Scientist: The target is a YdhG-like domain-containing protein from Bacteroidota. What is the site like?

Colleague: It is mostly strands and loops, mixing aromatic residues, methionines and many lysines. Every structure and binding effect here is a model's prediction, with nothing measured.

Scientist: The target sequence is: MEALENYYLNKTEPNQSCLLALRSIILNQDKDINETQKWGMPCFCYKKKIFCYLWTNKKTNEPYILMVEGKLLDFPELEEGDRKKMKVLKVNPNQDLPIKTIETILQKALEFYRI

The starting antibody Fv is: VH: EVQLVQSGAEVKKPGESLKISCKGSGYQFKDYAIGWVRQMPGKGLEWMGIIFPSESYIRYSPSFQGQVTISADKSITTAYLQWSSLKASDTAMYYCARMPQFGLGGDLHWGQGTLVTVSS VL: DIVMTQTPLSSPVTLGQPASISCRSSQSLLRGNGNNGLYWLQQRPGQPPRLLIYEASNRASGVPDRFSGSGAGTDFTLKISRVEAEDVGVYYCMQDLQNYVTFGGGTKVEIK

Here is the predicted structure of the unmutated complex.
């Protein structure tokens, strides 16, 4: 708990506010989503399975959501990069959040966990 | 089958550099973190640090921050542990481990170890 | 840092008899999802560590059912119901909850 809160509190604005907003959006998608930590970093689980991570890019400090089952998701907003399974949803902390787009992607991902 | 194959034993002198390797196979290397563990002769296990290659995520334990460099080359599915200047106290067995993910059955896989001997 | 304290340091056991190893953490290992970030490792002489138990009580693949883990929060136990010759080695508890992985000091199981 302390390390997880320190993760958020140690970010500078606008990244801190953006991360806190994304945290809230993710947690509100389903009553069975819970936040935990691994190696001091936020992880979000659907029940006991890892659903996504909420991290920052090391170079830009910009927030992103790392979708664990990204290869099952076909959205232009998701970037594969050189990953095989996971995809990234980059979030610009200097603009209004595209809340409906984010929620649509999260809900589609949750369908694979509810089966 | 998941395998982590480490480079062979090393005999070095104080002040020399060294880079040992851990090659992963049988799984999606980019989707898992690799940890490094030291075991000094006759002693227990000590956590050195972790790398998650696809996210450029590296974390060192405080005792090893600034003492070693952890890196990876995703193109050849290999993680590295590196010293710029070895000390006699670096004599130990070094293991790499593929760390488990939540909810995936808890598999933690270990390399066979690399013995590093540093003596005058 | 989360400190992991194992007892006993050494556990000489007659073949076929039970062994019990305790691990206590300085902080709760309970995750937000209800699992505990506690693992048990076995290291046979001359071999790398091997995972026995994950999330406090789940046996890893290929681990005999004579090994069992229990406990929650700060107090955990590994039990071997009937020690066999192949069980000789050092057992470690490990946490992966936050910041750094830390290990217990180890418990040596040996045949007397």

Numbering is sequential along each chain. Binder residues carry VH or VL, and the rest are the target's.

VH E55 lies against W55, Y64 and L66, hydrogen-bonds to Y64 and forms a salt bridge with R83. Is binding worse or better with VH E55L?

Colleague: Worse, by prediction, so the start remains the incumbent, our best design so far. The mutant cannot be placed reliably, but losing both polar links is a likely cause.

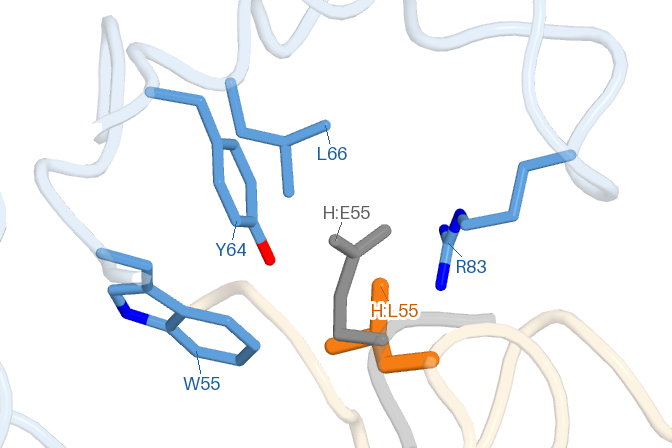
VH E55L near W55, Y64, L66 and R83, with the old side chain gray, the new one orange and target residues blue. Only one of the repeated predictions is pictured each time, with dashes for its possible hydrogen bonds; the text counts only contacts that most of the models share.

Scientist: VH Y57 rests on W39 and M41 and bonds to the W39 backbone. VH G103 grazes K48, VL G32 skims N34 through T36, and VL N35 hydrogen-bonds to K48. Is it true that combining VH Y57R, VH G103L, VL G32L and VL N35L would leave binding unaffected?

Colleague: No, predicted binding would drop. With four swaps and an uncertain structure, none can be singled out.

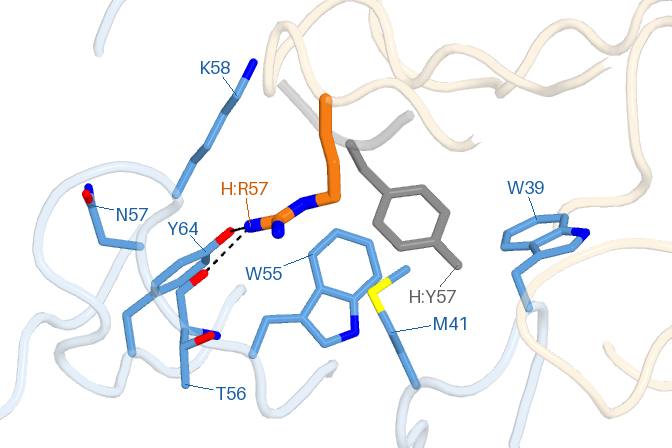
VH Y57R near W39, M41, W55 and K58.

Scientist: VL R31 hydrogen-bonds to the Q37 backbone and sits near K38. With VL R31Y, is binding tightened or loosened?

Colleague: Greatly tightened, by the look of the prediction, and this becomes the incumbent. The tyrosine settles against T36, K38 and C45, while VH Y57 gains contact with W55, VH R59 with G40, and VH F102 with M86. A neutral ring probably relieves repulsion from K38 while covering more surface.

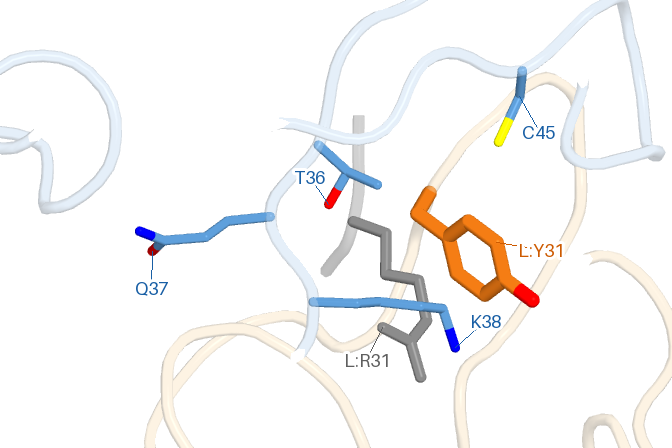
VL R31Y near T36, Q37, K38 and C45.

Scientist: Next door in CDR-L1, VL G32 now brushes N34, C45 and K47. Tell me if VL G32L compromises binding.

Colleague: Yes, predicted binding is badly compromised. Leucine meets N34, and VH F102 trades M86 for I50, but VL Y31 loses C45 and VL L97 loses K38. The loop may need glycine's smallness or flexibility to seat its neighbors.

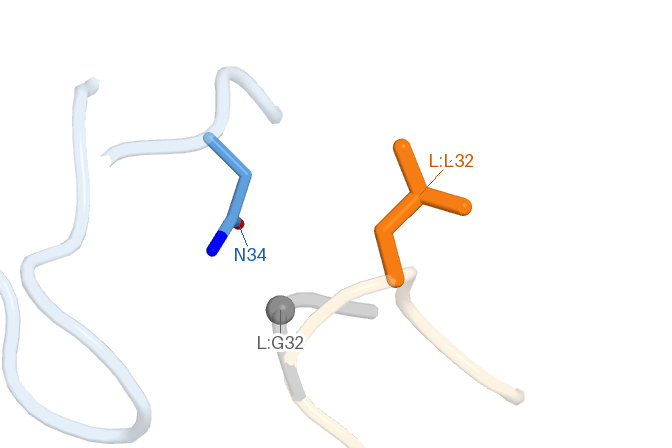
VL G32L near N34, with the old binder laid onto the new pose.

Scientist: VH M99, in CDR-H3, leans on W39. Is binding worse or better with VH M99T?

Colleague: Far worse in the model, with no dependable pose. Short, branched threonine probably cannot reach across the tryptophan as methionine does.

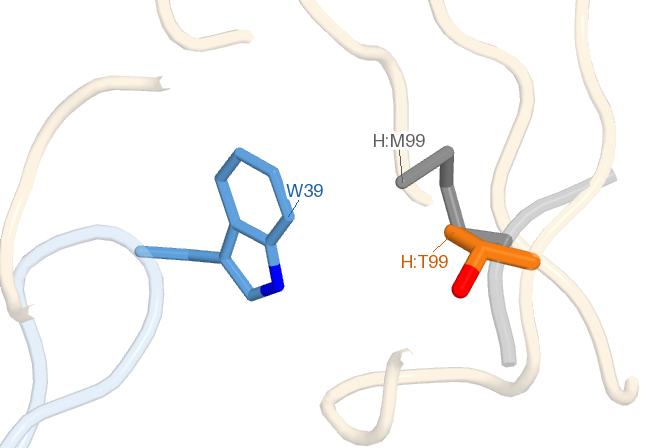
VH M99T near W39.

Scientist: In the same loop, VH Q101 only grazes K85. Would VH Q101M leave binding unaffected?

Colleague: No, binding is predicted to rise, and the swap joins the incumbent. Methionine nestles against W39 and M86, and its backbone hydrogen-bonds to Y53. VH F52 shifts from W55 toward M41 and L66, among other rearrangements. A flexible, nonpolar side chain seems to suit this hydrophobic patch.

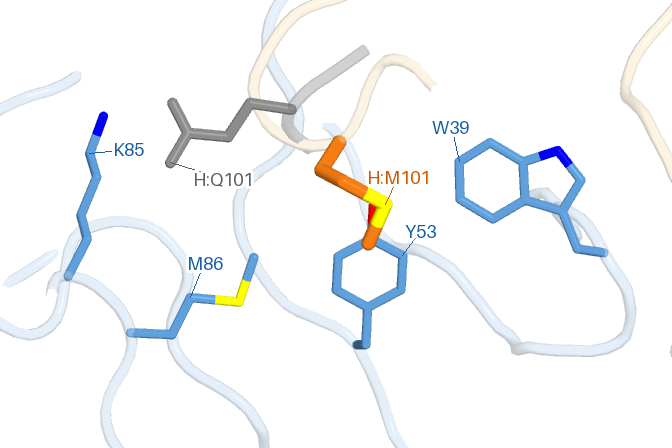
VH Q101M near W39, Y53, K85 and M86.

Scientist: VH Q28, in CDR-H1, rests on K84. With VH Q28S, is binding tightened or loosened?

Colleague: Seemingly neither, as modelled, so the incumbent stays. Serine still touches K84, although VH D31 slips off it. Glutamine's length appears dispensable.

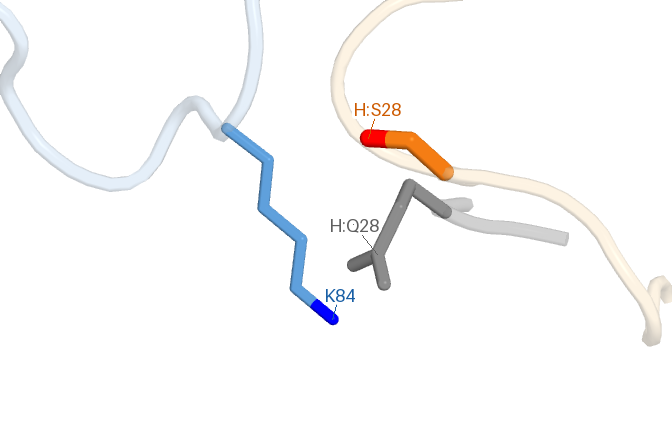
VH Q28S near K84.

Scientist: VH S56, in CDR-H2, touches K58. Tell me if VH S56Q compromises binding.

Colleague: No, predicted binding is intact, though the swap isn't kept. Glutamine makes the same contact, apparently adding nothing.

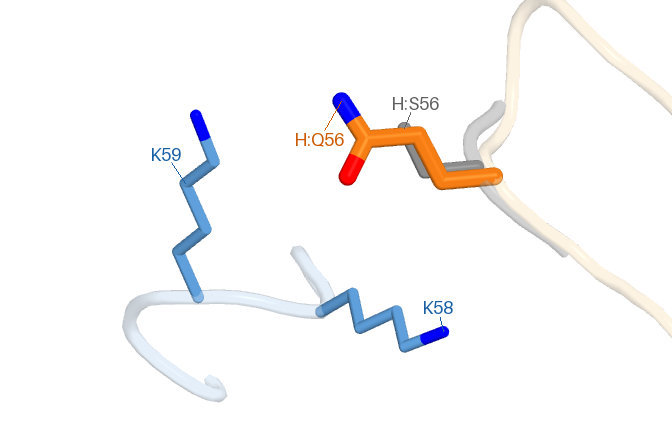
VH S56Q near K58 and K59.

Scientist: VH E55 still bonds to Y64, pairs with R83 and touches L66. Is binding worse or better with VH E55I?

Colleague: Worse, the model says. Isoleucine lies against M41 and L66, while VH F52 loses M41. Nonpolar contact probably cannot repay the lost hydrogen bond and salt bridge.

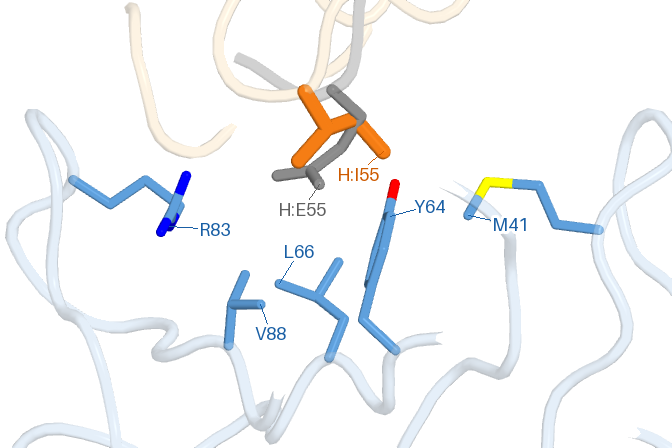
VH E55I near M41, Y64, L66 and R83.

Scientist: VL Q98, in CDR-L3, touches A3 and makes backbone-to-backbone hydrogen bonds with Q37, W39 and G40. Is it true that VL Q98L would leave binding unaffected?

Colleague: Yes, essentially unaffected in the prediction, so the incumbent stands. Leucine retains those contacts and adds M1. The position is probably tolerant because its backbone does the work.

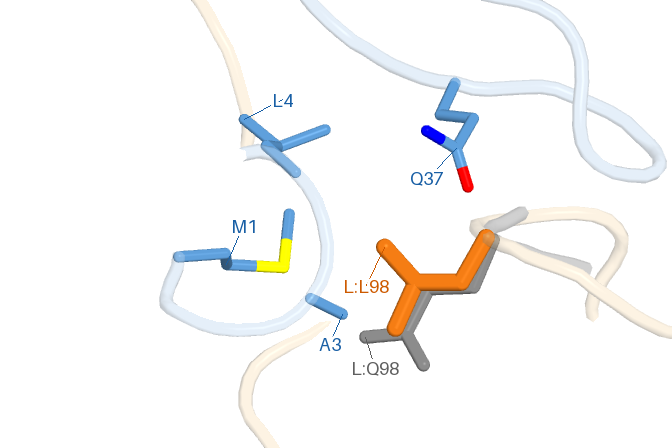
VL Q98L near M1, A3, L4 and Q37.

Scientist: VH D31 lies against K84 and K85 and bonds to their backbones, and VH I50 touches W39. VL N33 skims N34, K47 and K48, while VL N99 brushes A3, Q37, W39 and G40. With VH D31R, VH I50M, VL N33L and VL N99H together, is binding tightened or loosened?

Colleague: Sharply loosened, going by the prediction, and no clear pose emerges. Arginine beside two lysines may be repelled, but any of the swaps could contribute.

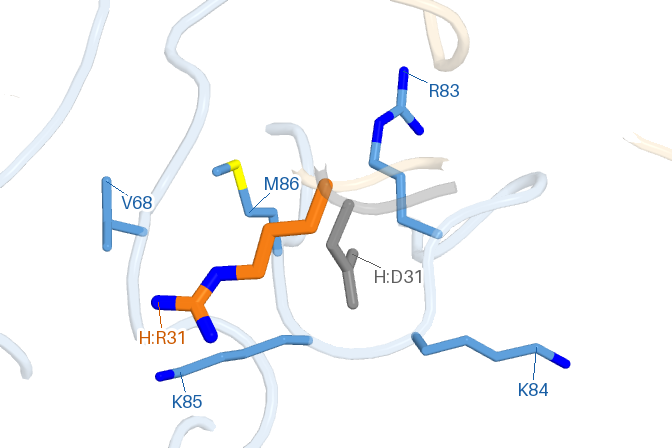
VH D31R near R83, K84, K85 and M86, with the mutant laid onto the earlier design's pose.

Scientist: VL D96, in CDR-L3, forms a salt bridge with K38. Tell me if VL D96G compromises binding.

Colleague: Yes, severely, according to the model. The mutant's placement is uncertain, but glycine removes the charge that pairs with K38, which likely explains it.

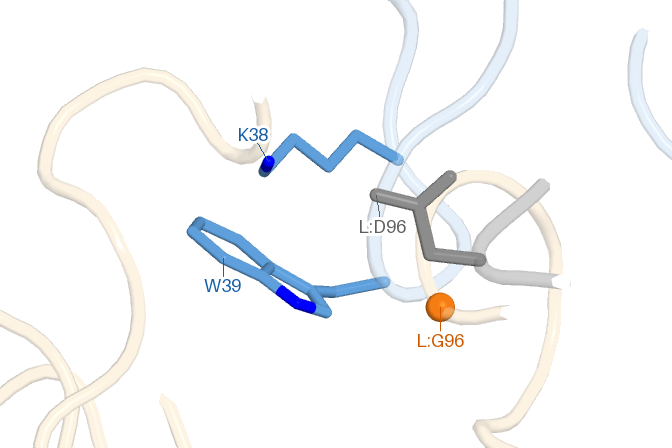
VL D96G near K38 and W39.

Scientist: VH Q28 touches K84, and VH F52 sits against M41, L66 and M86. VH P100 grazes W39, and VL Y31 covers T36 and C45. Is binding worse or better with VH Q28V, VH F52Y, VH P100R and VL Y31L combined?

Colleague: Far worse, as computed. There is no trustworthy structure, so contacts cannot tell us which swap matters.

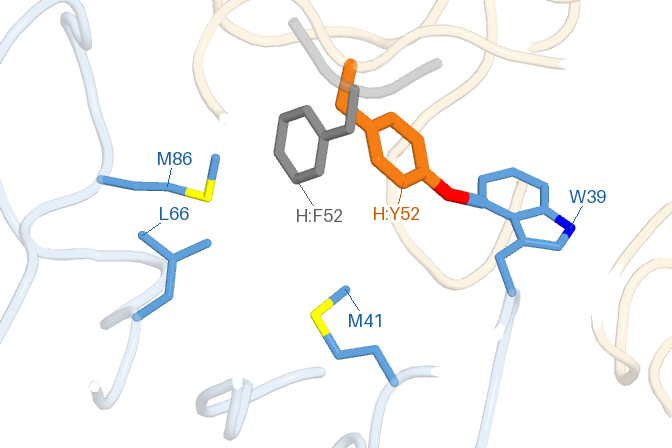
VH F52Y near W39, M41, L66 and M86.

Scientist: VH E55D shortens the acid that meets Y64, L66 and R83. Would it leave binding unaffected?

Colleague: No, predicted binding would drop steeply. Aspartate loses those partners and merely brushes M41, T56 and K58. VH D31 also loses K84, and VH F52 trades L66 for W55. Charge seems insufficient without glutamate's reach.

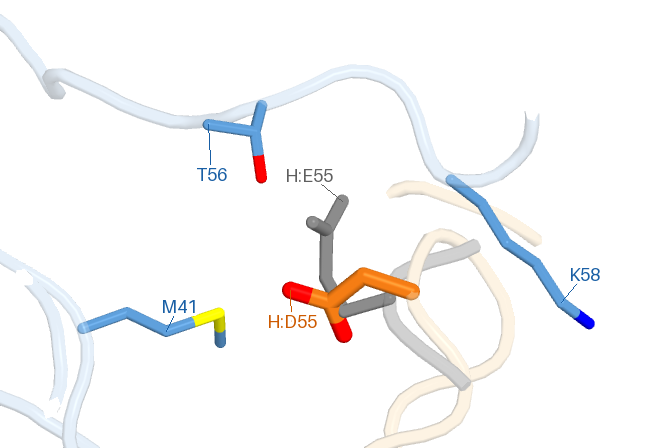
VH E55D near M41, T56 and K58, with the old binder laid onto the new pose.

Scientist: VH K30 touches D82, while VH Y57 bonds to the W39 backbone and rests on M41 and W55. VH R59 meets G40, and VH G103 skims I50. With VH K30E, VH Y57L, VH R59S and VH G103L together, is binding tightened or loosened?

Colleague: Tightened, the model suggests, and all four join the incumbent. VH E30 touches D82 and K84, and VH L57 keeps M41 and W55 without the hydrogen bond. VH S59 has no lasting contact, and VH L103 only brushes K48 through I50. Its neighbor VH L104 gains C45 and a backbone bond to K48, though VH F52 and VH M101 lose M86. Less positive charge facing a lysine-rich site may help, as may a reseated CDR-H3, but no single swap can take the credit.

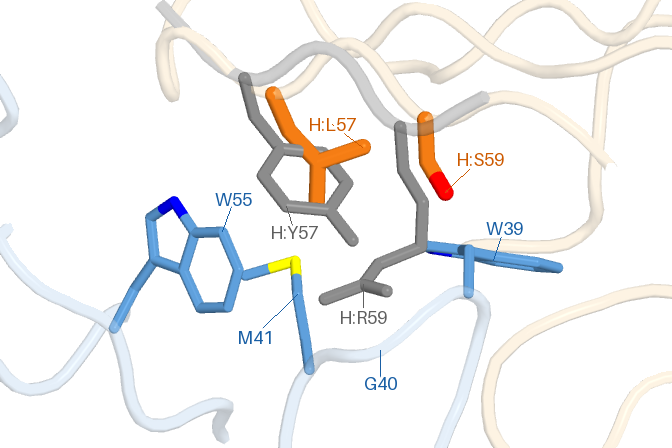
VH Y57L and VH R59S near W39, G40, M41 and W55.

Scientist: Which design comes out best overall?

Colleague: That one, with a confidently modelled interface and far better predicted binding than the start. It carries VL R31Y, VH K30E, VH Y57L, VH R59S, VH Q101M and VH G103L: VH: EVQLVQSGAEVKKPGESLKISCKGSGYQFEDYAIGWVRQMPGKGLEWMGIIFPSESLISYSPSFQGQVTISADKSITTAYLQWSSLKASDTAMYYCARMPMFLLGGDLHWGQGTLVTVSS VL: DIVMTQTPLSSPVTLGQPASISCRSSQSLLYGNGNNGLYWLQQRPGQPPRLLIYEASNRASGVPDRFSGSGAGTDFTLKISRVEAEDVGVYYCMQDLQNYVTFGGGTKVEIK

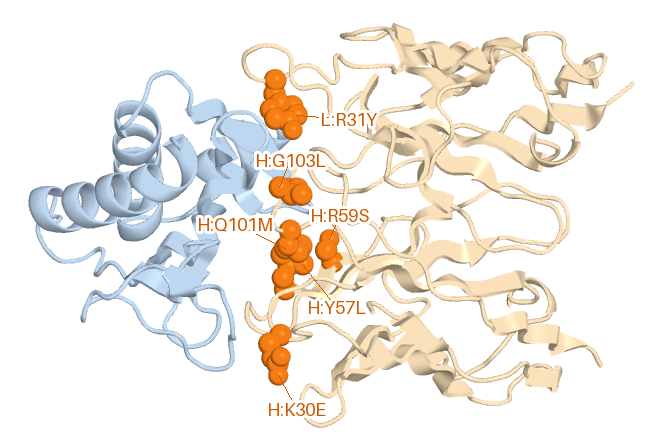
The final complex, with the target pale blue, the binder pale orange and side chains that differ from the start as orange spheres.

Scientist: So what does this target want from a binder?

Colleague: The predictions favor acids placed against its basic residues, especially glutamate at VH 55, long enough to reach R83 and Y64, and aspartate at VL 96 for K38. They also favor methionines at VH 99 and VH 101 around W39, and tyrosine at VL 31 over T36 and C45. In the modelled complex, nonpolar VH F52 and VH L57 cover M41, VH F102 and VH L104 extend the CDR-H3 contact, and VH D31 and VL Q98 bond to the target's backbone.

VH 28, VH 56 and VL 98 each tolerate the single swap tried. The predictions argue against shortening VH E55 or making it nonpolar, removing the VL D96 charge, trimming VH M99, enlarging VL G32, or placing a positive charge at VL 31 beside K38.